# Editing a minibinder against a hexapeptide repeat acetyltransferase

The target is a hexapeptide repeat-containing acetyltransferase from Lactobacillaceae.

Target sequence: MADDVLTRALKGEPIQFDDPGFQAVDDLVARNSRILAELNTNYHQHDDVIALLSKMLQTRVSLTNNLLPPLQTDFGGHIFLGEDIFINRNCMFVDLGGIYIGDRVLLGPGVTILTVNHEENPATRRNLHCQAVHIEAGAWLGANVTVLSGVTIGKNAIVGAGSLVTKDVPAETVVIGSPAREVRKIKTE

Starting binder, which serves as the first template: MTLEEAIEEAEELLEKLEDTSYAPLIKRMLNSLKAALNGNEEEQAIIIEMAEDNMPVFEKALARMQQ

A model of the two together, with the target as the first chain:
């Protein structure tokens, strides 16, 4: 039996726009819109922010994490968080394809992470191609960084503010620019 | 609801929806509920509330299938 739509999305397998299993995605997006509206209005204490994230992600989210609303998520169910993460205001996650964020990652305000592409052929344009994004432990993304689908940002890497990341970033490396290019290794002394 | 009641409901939903695209979501919820058995009262409350918020999605899906 073929895998369901959500499993195929995480594996990066093609998804037809008219797959009957896509109803589960639509149901979760509708539910997620309600959760986002609550998260992004009014003040919430830290524990309440974490509880709302747990509702969104349908799993336990560690209380060591800190997120400053507002947050926008497209699907809302394919964000996988480690511990001691900080996510600043106005981030946008297109997460159907899977966003994996390791321990101690710092996301600056306005970071955008993409995991979904459409087909190039206009006749089948509505079909989806997902590729997961991995942000490895200790990475730091500056304000307004955009990460394209399928990218891995290596352990302790630094992405300068405003960068467009189109390719993997090696561990302990500083990249800057649009498209981002390596400028040096991190300094540990 | 109690943590044990939430686990029983999630198991029932999974059985009825196991061949659908909802199954991975229910499994994730169920795993979190079972892990919370070893958690403190605050952790249990958060996970129970998460489950209560998500169960209507699956209940509506089941109702559609039974039409």
């Amino acid at each position: 039996m073929a895998d369901d739509v959500l499993t195929r999305a995480l594996k990066g397998e093609p998804i037809q726009f008219d797959d009957p299993g896509f109803q589960a995605v639509d149901d979760l997006v509708a539910r997620n819109s309600r959760i986002l509206a609550e998260l992004n209005t009014n003040y919430h204490q830290h524990d309440d922010v974490i509880a709302l994230l747990s509702k969104m992600l349908q799993t336990r989210v560690s209380l060591t994490n800190n997120l400053l609303p507002p947050l926008q998520t497209d699907f809302g169910g394919h964000i996988f968080l480690g511990e001691d993460i900080f996510i600043n205001r106005n981030c946008m996650f297109v997460d159907l394809g899977g966003i994996y964020i390791g321990d101690r990652v710092l996301l600056g305000p306005g970071v955008t992470i993409l995991t979904v592409n459409h087909e190039e052929n206009p006749a089948t344009r509505r079909n989806l191609h997902c590729q997961a994004v991995h942000i490895e432990a200790g990475a730091w993304l500056g304000a307004n960084v955009t990460v394209l689908s399928g990218v891995t940002i290596g352990k302790n890497a630094i992405v300068g503010a405003g960068s467009l990341v189109t390719k993997d970033v090696p561990a302990e490396t500083v990249v800057i620019g649009s498209p981002a290019r390596e400028v040096r290794k991190i300094k540990t002394e | 609801m109690t943590l044990e009641e939430a686990i029983e409901e999630a198991e029932e939903l999974l059985e009825k929806l196991e061949d659908t695209s909802y199954a991975p979501l229910i499994k994730r919820m169920l795993n979190s509920l079972k892990a919370a058995l070893n958690g403190n009262e605050e952790e249990q409350a958060i996970i129970i509330e998460m489950a209560e918020d998500n169960m209507p999605v699956f209940e509506k899906a089941l109702a559609r299938m039974q039409q």

All structures and binding effects described here are computed predictions, not measurements.

## 1. Y22F

Y22F is predicted to be severely damaging relative to the template. Binder Y22, in helix 2, lies against target A24 and D27 and forms a hydrogen bond with D27. Phenylalanine keeps the ring but lacks the hydroxyl, and with it the binder can no longer be placed reliably on the target. There are therefore no new contacts to inspect, but so small a chemical change suggests that the bond from hydroxyl to carboxylate helps anchor the complex.

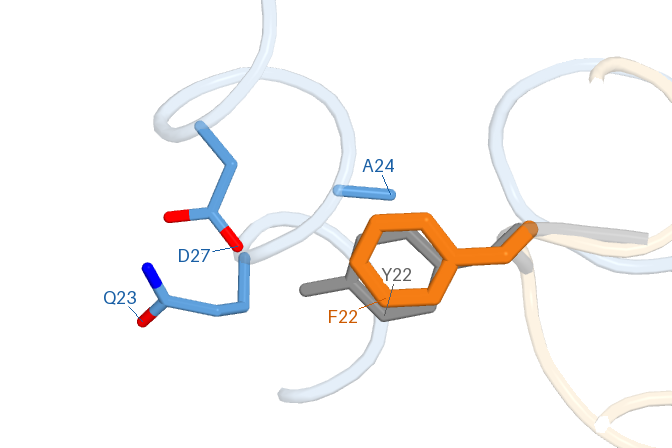
Y22F beside target Q23, A24 and D27, with the old side chain in gray, the new one in orange and target residues in blue. These views use one predicted model apiece and draw its polar contacts as dashes; the text counts only contacts that most of the models share.

## 2. V57E

With V57E, computed binding goes down sharply. Binder V57, in helix 3, rests against target R31, and the glutamate version yields no trustworthy arrangement of the complex. An acid beside an arginine can look attractive, but target D27 and L28 are also nearby. A plausible reading is that this spot suits a compact nonpolar group, while a carboxylate would be partly shielded from water and close to another negative charge.

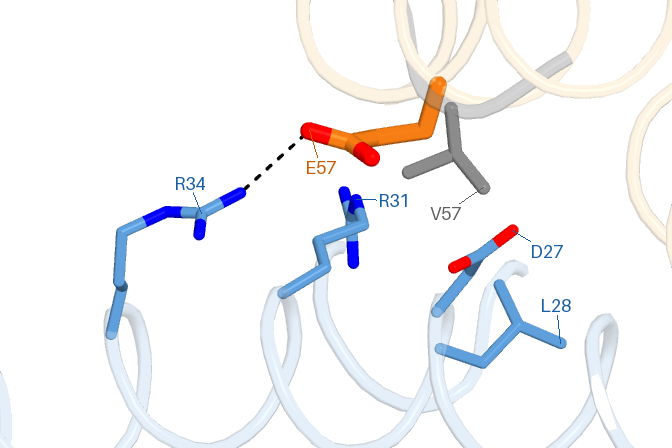
V57E with target D27, L28, R31 and R34.

## 3. M29I

M29I comes out ahead in the prediction. The methionine, in binder helix 2, only grazes target Q58, whereas isoleucine sits firmly against it. A branched, less flexible side chain may present a better-defined surface to the glutamine. Elsewhere, binder S21 trades its packing against target G21 for D4, and binder N54 stops packing against target R31. M29I is carried forward into the template.

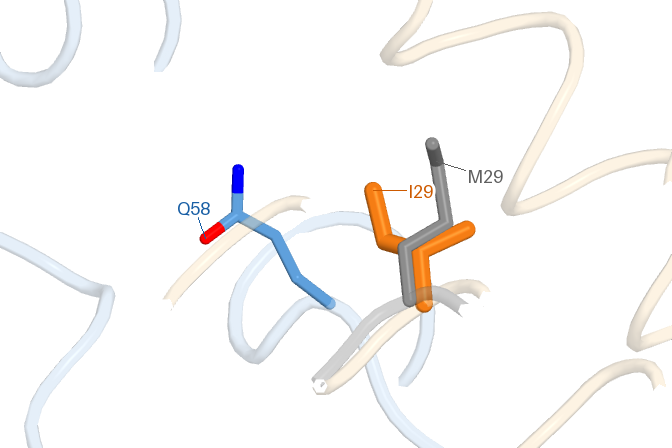
M29I next to target Q58.

## 4. E8A

E8A is predicted to be harmless, scoring about level with the template. Position 8 is in binder helix 1, and neither glutamate nor alanine makes a lasting contact with the target. Losing this charge seems to matter little, and the template keeps E8.

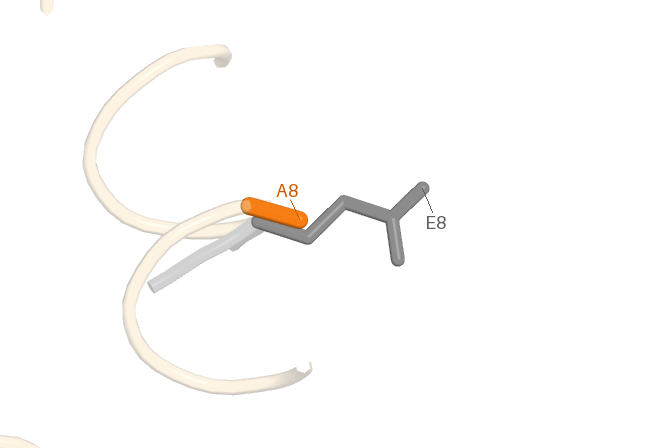
E8A, with no target residue near enough to be drawn.

## 5. R64S

R64S scores far below the template in the prediction. Binder R64, late in helix 3, lies along target Q23 and forms a salt bridge with target D27. Serine is short and uncharged, and it holds on to neither. Binder Y22 also loses its packing against D27, which suggests that the arginine supports the tyrosine's hold on the same aspartate.

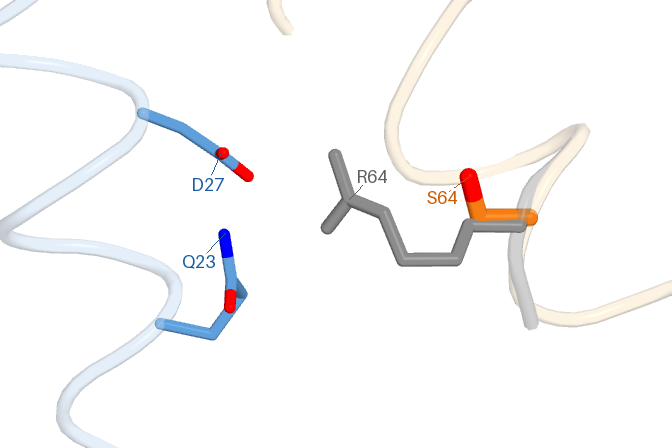
R64S with target Q23 and D27.

## 6. R64K

Computed binding goes down with R64K, though less than with serine. Lysine keeps the positive charge, yet it only brushes target Q23 and D27. The salt bridge is gone, and binder Y22 again loses its packing against D27. Charge alone appears insufficient: arginine's longer reach and flat guanidinium group probably let it meet the carboxylate in a way that lysine cannot.

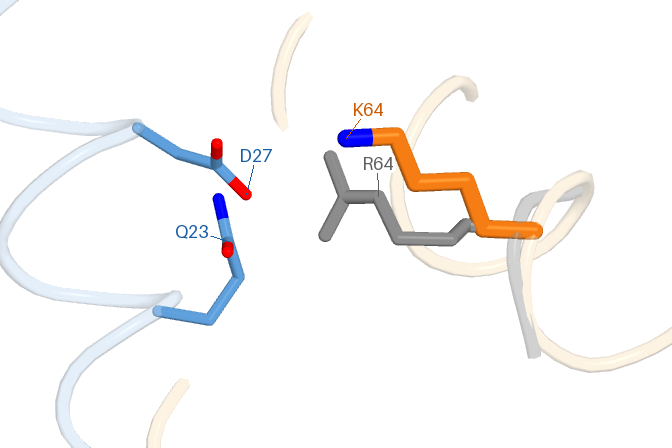
R64K with target Q23 and D27.

## 7. N54L

N54L is predicted to be harmful. In the template, binder N54 of helix 3 forms hydrogen bonds with target R31, Q58 and the backbone of K55, and also leans on Q58. Leucine is similar in size and fits against R31 and Q58, but its side chain cannot make hydrogen bonds.

Binder S21 and P24 pick up contacts near the start of the target chain, while binder R28 loses its packing against target T59 and binder I29 loses Q58. The likely lesson is that filling the space cannot replace an amide that satisfies the surrounding polar groups.

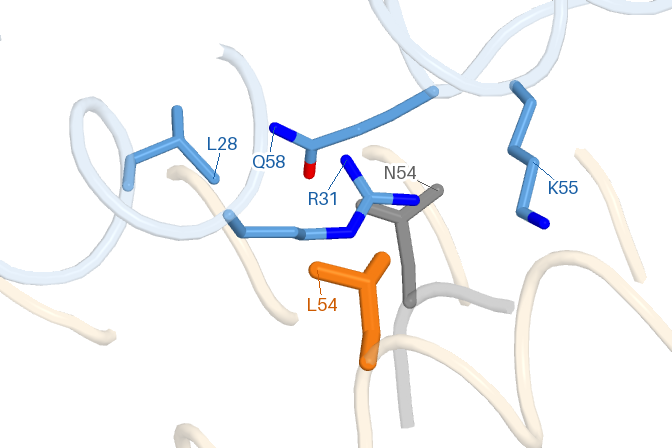
N54L among target L28, R31, K55 and Q58.

## 8. A45E

A45E is predicted to be tolerated, with no real gain or loss. Although position 45 belongs to binder helix 3, which supplies much of the interface, neither alanine nor glutamate engages the target steadily. The added charge presumably stays in the solvent. The template keeps A45.

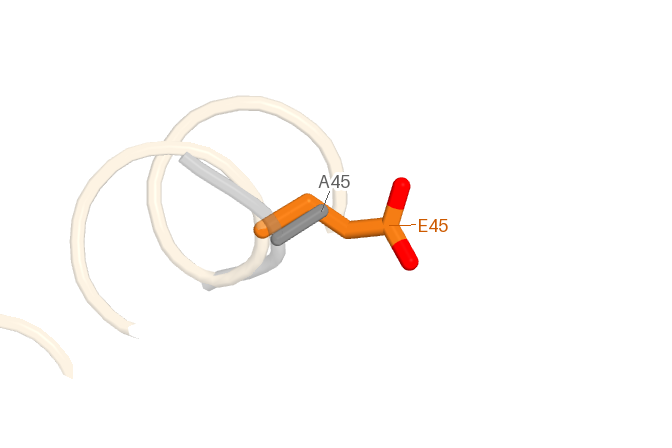
A45E, which has no target residue close enough to show.

## 9. R28K

R28K comes out behind in the prediction. Binder R28, in helix 2, donates hydrogen bonds to the backbone of target L57 and G77 and lies against target Q58 and T59. Lysine keeps all of these partners, so the contacts do not explain the drop. Arginine's broader head group may bridge the backbone oxygens with better geometry, but that is conjecture.

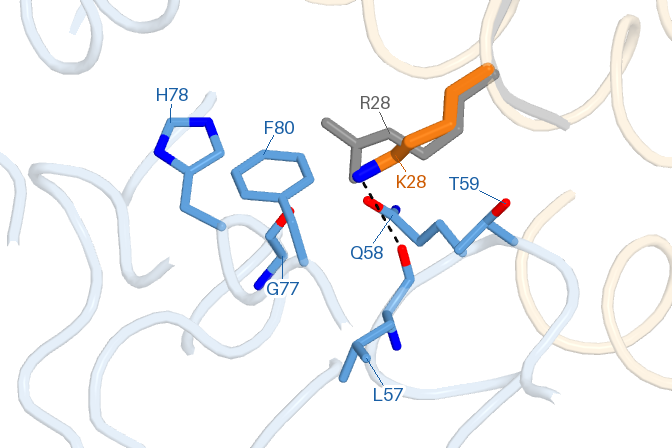
R28K with target L57, Q58, T59, G77, H78 and F80.

## 10. I29R

I29R is predicted to be very damaging. The close fit of binder I29 against target Q58 gives way to a glancing contact from arginine. Binder S32 loses a hydrogen bond to the backbone of target R60, and binder N54 loses one to the backbone of target K55, although N54 regains packing against target R31 and binder S21 moves from target D4 to G21.

Methionine also makes only a glancing contact here and fares less poorly, so lost packing is probably not the whole story. Arginine's charge and bulk may disturb the neighboring hydrogen bonds.

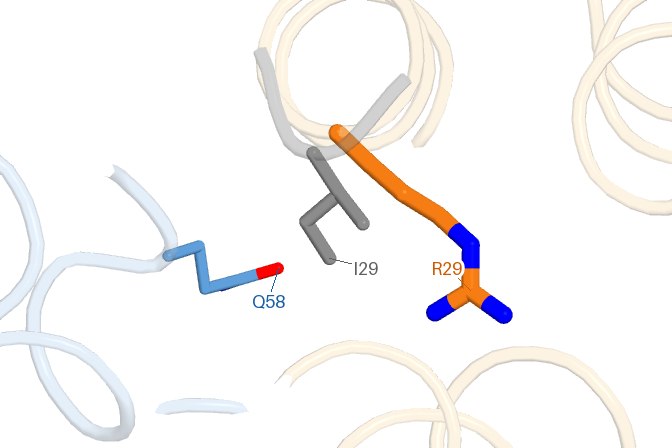
I29R next to target Q58.

## 11. I29V

I29V scores below the template in the prediction. Valine is branched like isoleucine and still sits against target Q58, but it is one carbon smaller. Binder L25 loses target L28, and binder R28 loses its packing against target T59. New contacts, including binder P24 with target L6 and binder S32 with the backbone of target Q58, apparently do not compensate. Taken with methionine and arginine, this suggests that position 29 depends on both shape and volume, with isoleucine the best fit of those tried.

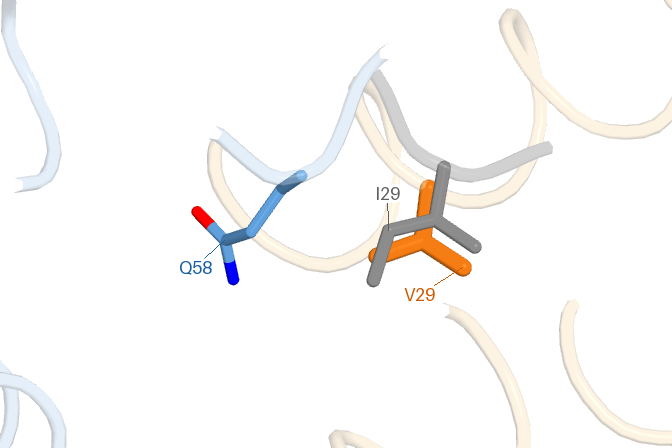
I29V next to target Q58.

## 12. D19N

D19N leaves computed binding essentially unchanged. The residue sits in the binder loop before helix 2, and neither the acid nor the amide has a persistent partner on the target. Its charge seems unimportant to the interface, and the template retains D19.

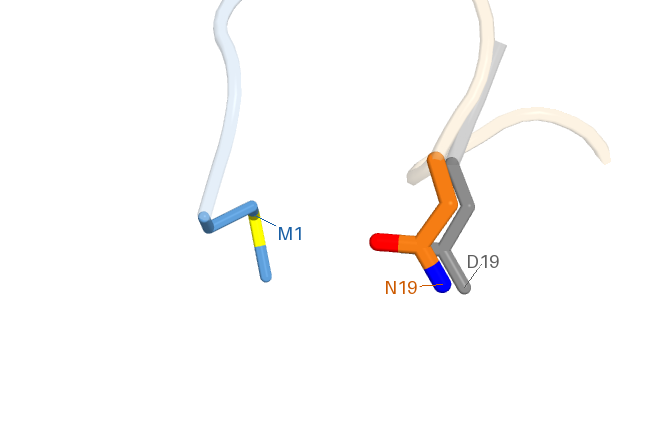
D19N with target M1.

## 13. Y22R

Y22R sends computed binding far down. In the current template, binder Y22 lies against target A24, D27 and L28 and keeps its hydrogen bond to D27. Arginine could in principle pair with that aspartate, but no dependable binding arrangement emerges. Together with Y22F, this suggests that neither a ring alone nor a hydrogen bond donor alone is enough. The site seems to need the donor held in position on a rigid ring.

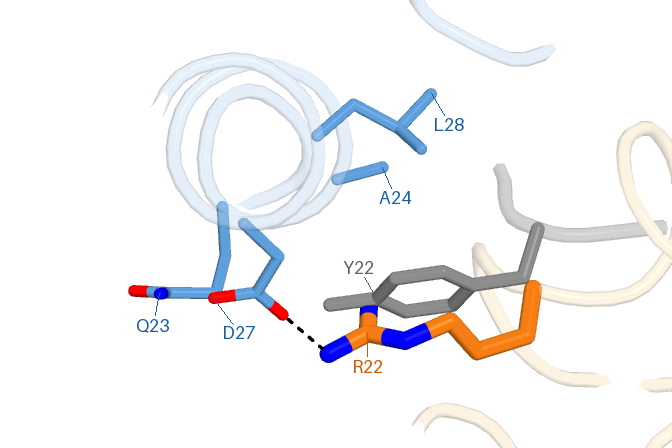
Y22R with target Q23, A24, D27 and L28.

## 14. R64M

R64M falls far behind the template in the prediction. Methionine offers a long side chain without a charge, and it keeps neither the arginine's salt bridge to target D27 nor its contact with target Q23. Binder D53 gains a salt bridge with target R31, while binder S21 loses target D4. Since both neutral replacements at position 64 fare worse than lysine, positive charge probably helps, with arginine delivering it best.

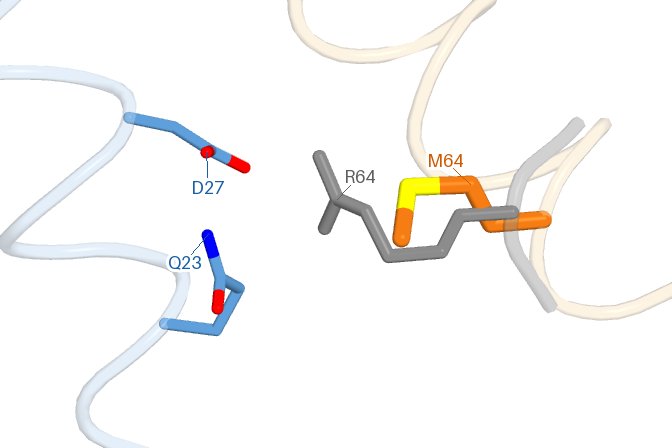
R64M with target Q23 and D27.

## 15. Y22D

Y22D is predicted to be strongly harmful. The tyrosine's contacts with target A24, D27 and L28 disappear, aspartate finds no stable partner, and the binder shifts on the target. Binder L25 loses target L6 and L28, and binder S21 loses target D4. The new position lets binder R28, S32 and D53 make fresh contacts with target Q58, R60 and R31, respectively, without rescuing the design.

Aspartate lacks both the ring and the hydroxyl, and it may also be repelled by target D27. New contacts in a displaced complex are not by themselves a sign of progress.

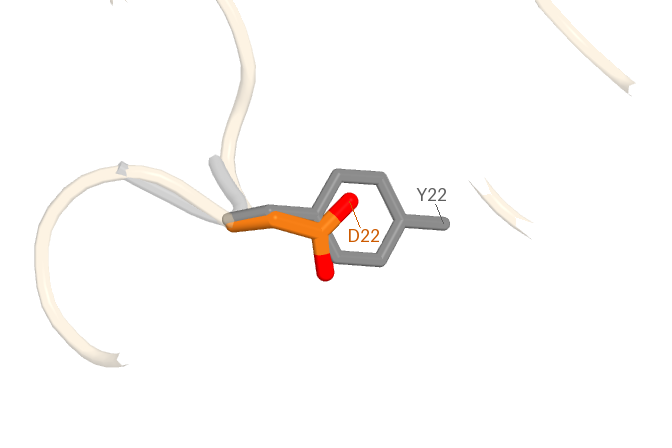
Y22D, with the old binder laid onto the new pose and no target residue near enough to be drawn.

## 16. F58Y

F58Y is predicted to be advantageous. Binder F58, in helix 3, makes only fleeting contact with target Q58. Tyrosine forms a hydrogen bond with that glutamine and settles against target L28, so the added hydroxyl probably both finds a polar partner and steadies the ring.

Some other contacts are exchanged. Binder N54 gives up its own hydrogen bond to target Q58, and binder S32 loses its bond to the backbone of target R60. Binder S21 leaves target D4 and bonds to the backbone of target V5. F58Y joins M29I in the template.

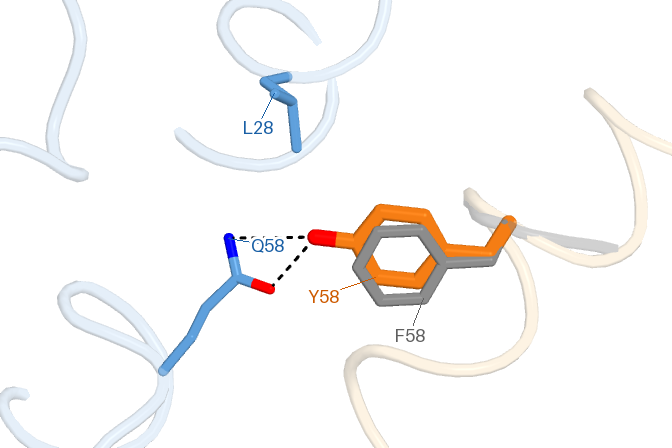
F58Y with target L28 and Q58.

## 17. I46F

Computed binding goes up with I46F. In the template, binder I46 of helix 3 just skims target S54. Phenylalanine reaches across target A51, S54 and R60, and its broad face likely covers a surface that isoleucine leaves open. Binder E43 also gains a salt bridge with target R60, and binder V57 closes against target L28 and R31, which suggests that helix 3 is better seated along its length. I46F is carried forward.

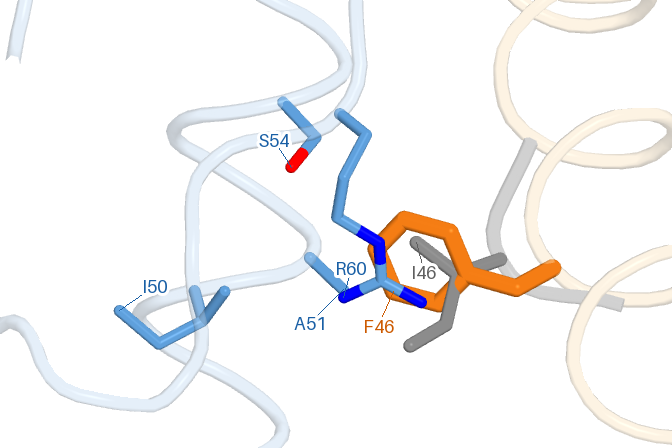
I46F with target I50, A51, S54 and R60.

## 18. P24F

P24F is predicted to be damaging. Binder P24, near the start of helix 2, rests against target D4, whereas phenylalanine reaches target F80 instead. Binder S21 trades its packing against target G21 for D4 and L6, and binder Y58 gains packing against target Q58, but binder L25 loses target L6.

The new aromatic contact may not repay that displaced leucine contact. Proline also suits the first turn of a helix and may help hold the neighboring binder residues Y22 and L25 in place. The template keeps P24.

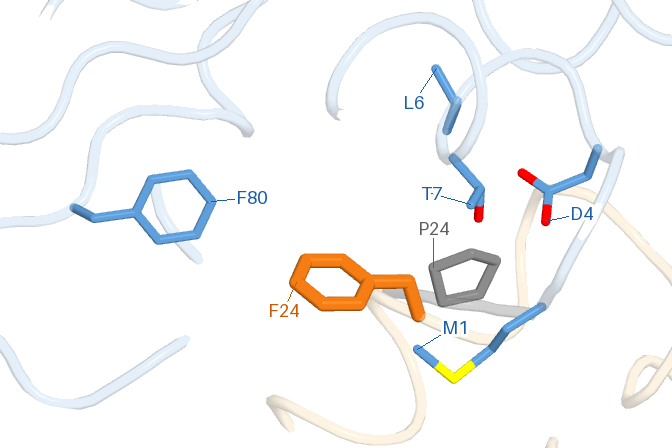
P24F with target M1, D4, L6, T7 and F80.

## The final design

The best design overall is M29I/I46F/F58Y. It scores far above the starting binder in the prediction, and its interface is modelled with confidence.

Final sequence: MTLEEAIEEAEELLEKLEDTSYAPLIKRILNSLKAALNGNEEEQAFIIEMAEDNMPVYEKALARMQQ

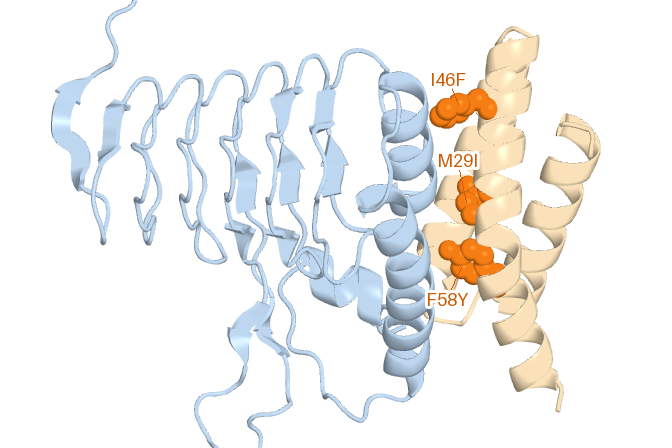
The whole final complex, with the target in pale blue, the binder in pale orange and the side chains that differ from the start as orange spheres.

## What this target wants from a binder

The predictions favor a binder whose helices 2 and 3 combine close packing with precisely placed polar groups. Target D27 is the most sensitive point: it is best served by tyrosine at binder position 22 and arginine at 64, and every replacement tried at either lowers computed binding.

Around target Q58, the preferred binder residues are arginine at 28 and asparagine at 54 for hydrogen bonds to the target backbone, isoleucine at 29 for fit, and tyrosine at 58 for both a ring and a hydroxyl. Binder position 46 benefits from phenylalanine across target A51, S54 and R60, while 57 favors a compact valine beside target L28 and R31, and 24 favors proline over a bulky ring. Binder L25 and M50 add nonpolar packing, and binder E43, E49 and D53 pair with target R60, K55 and R34, although none of these is tested by an edit.

The predictions argue against placing charge at binder positions 29 or 57, removing the hydrogen bonding groups at 22 or 54, and treating lysine as equivalent to arginine at 28 or 64. Binder positions 8, 19 and 45 accept the edits tried without a predicted gain. The computed improvements all come where a side chain that only skims the target is replaced by one that fits it closely.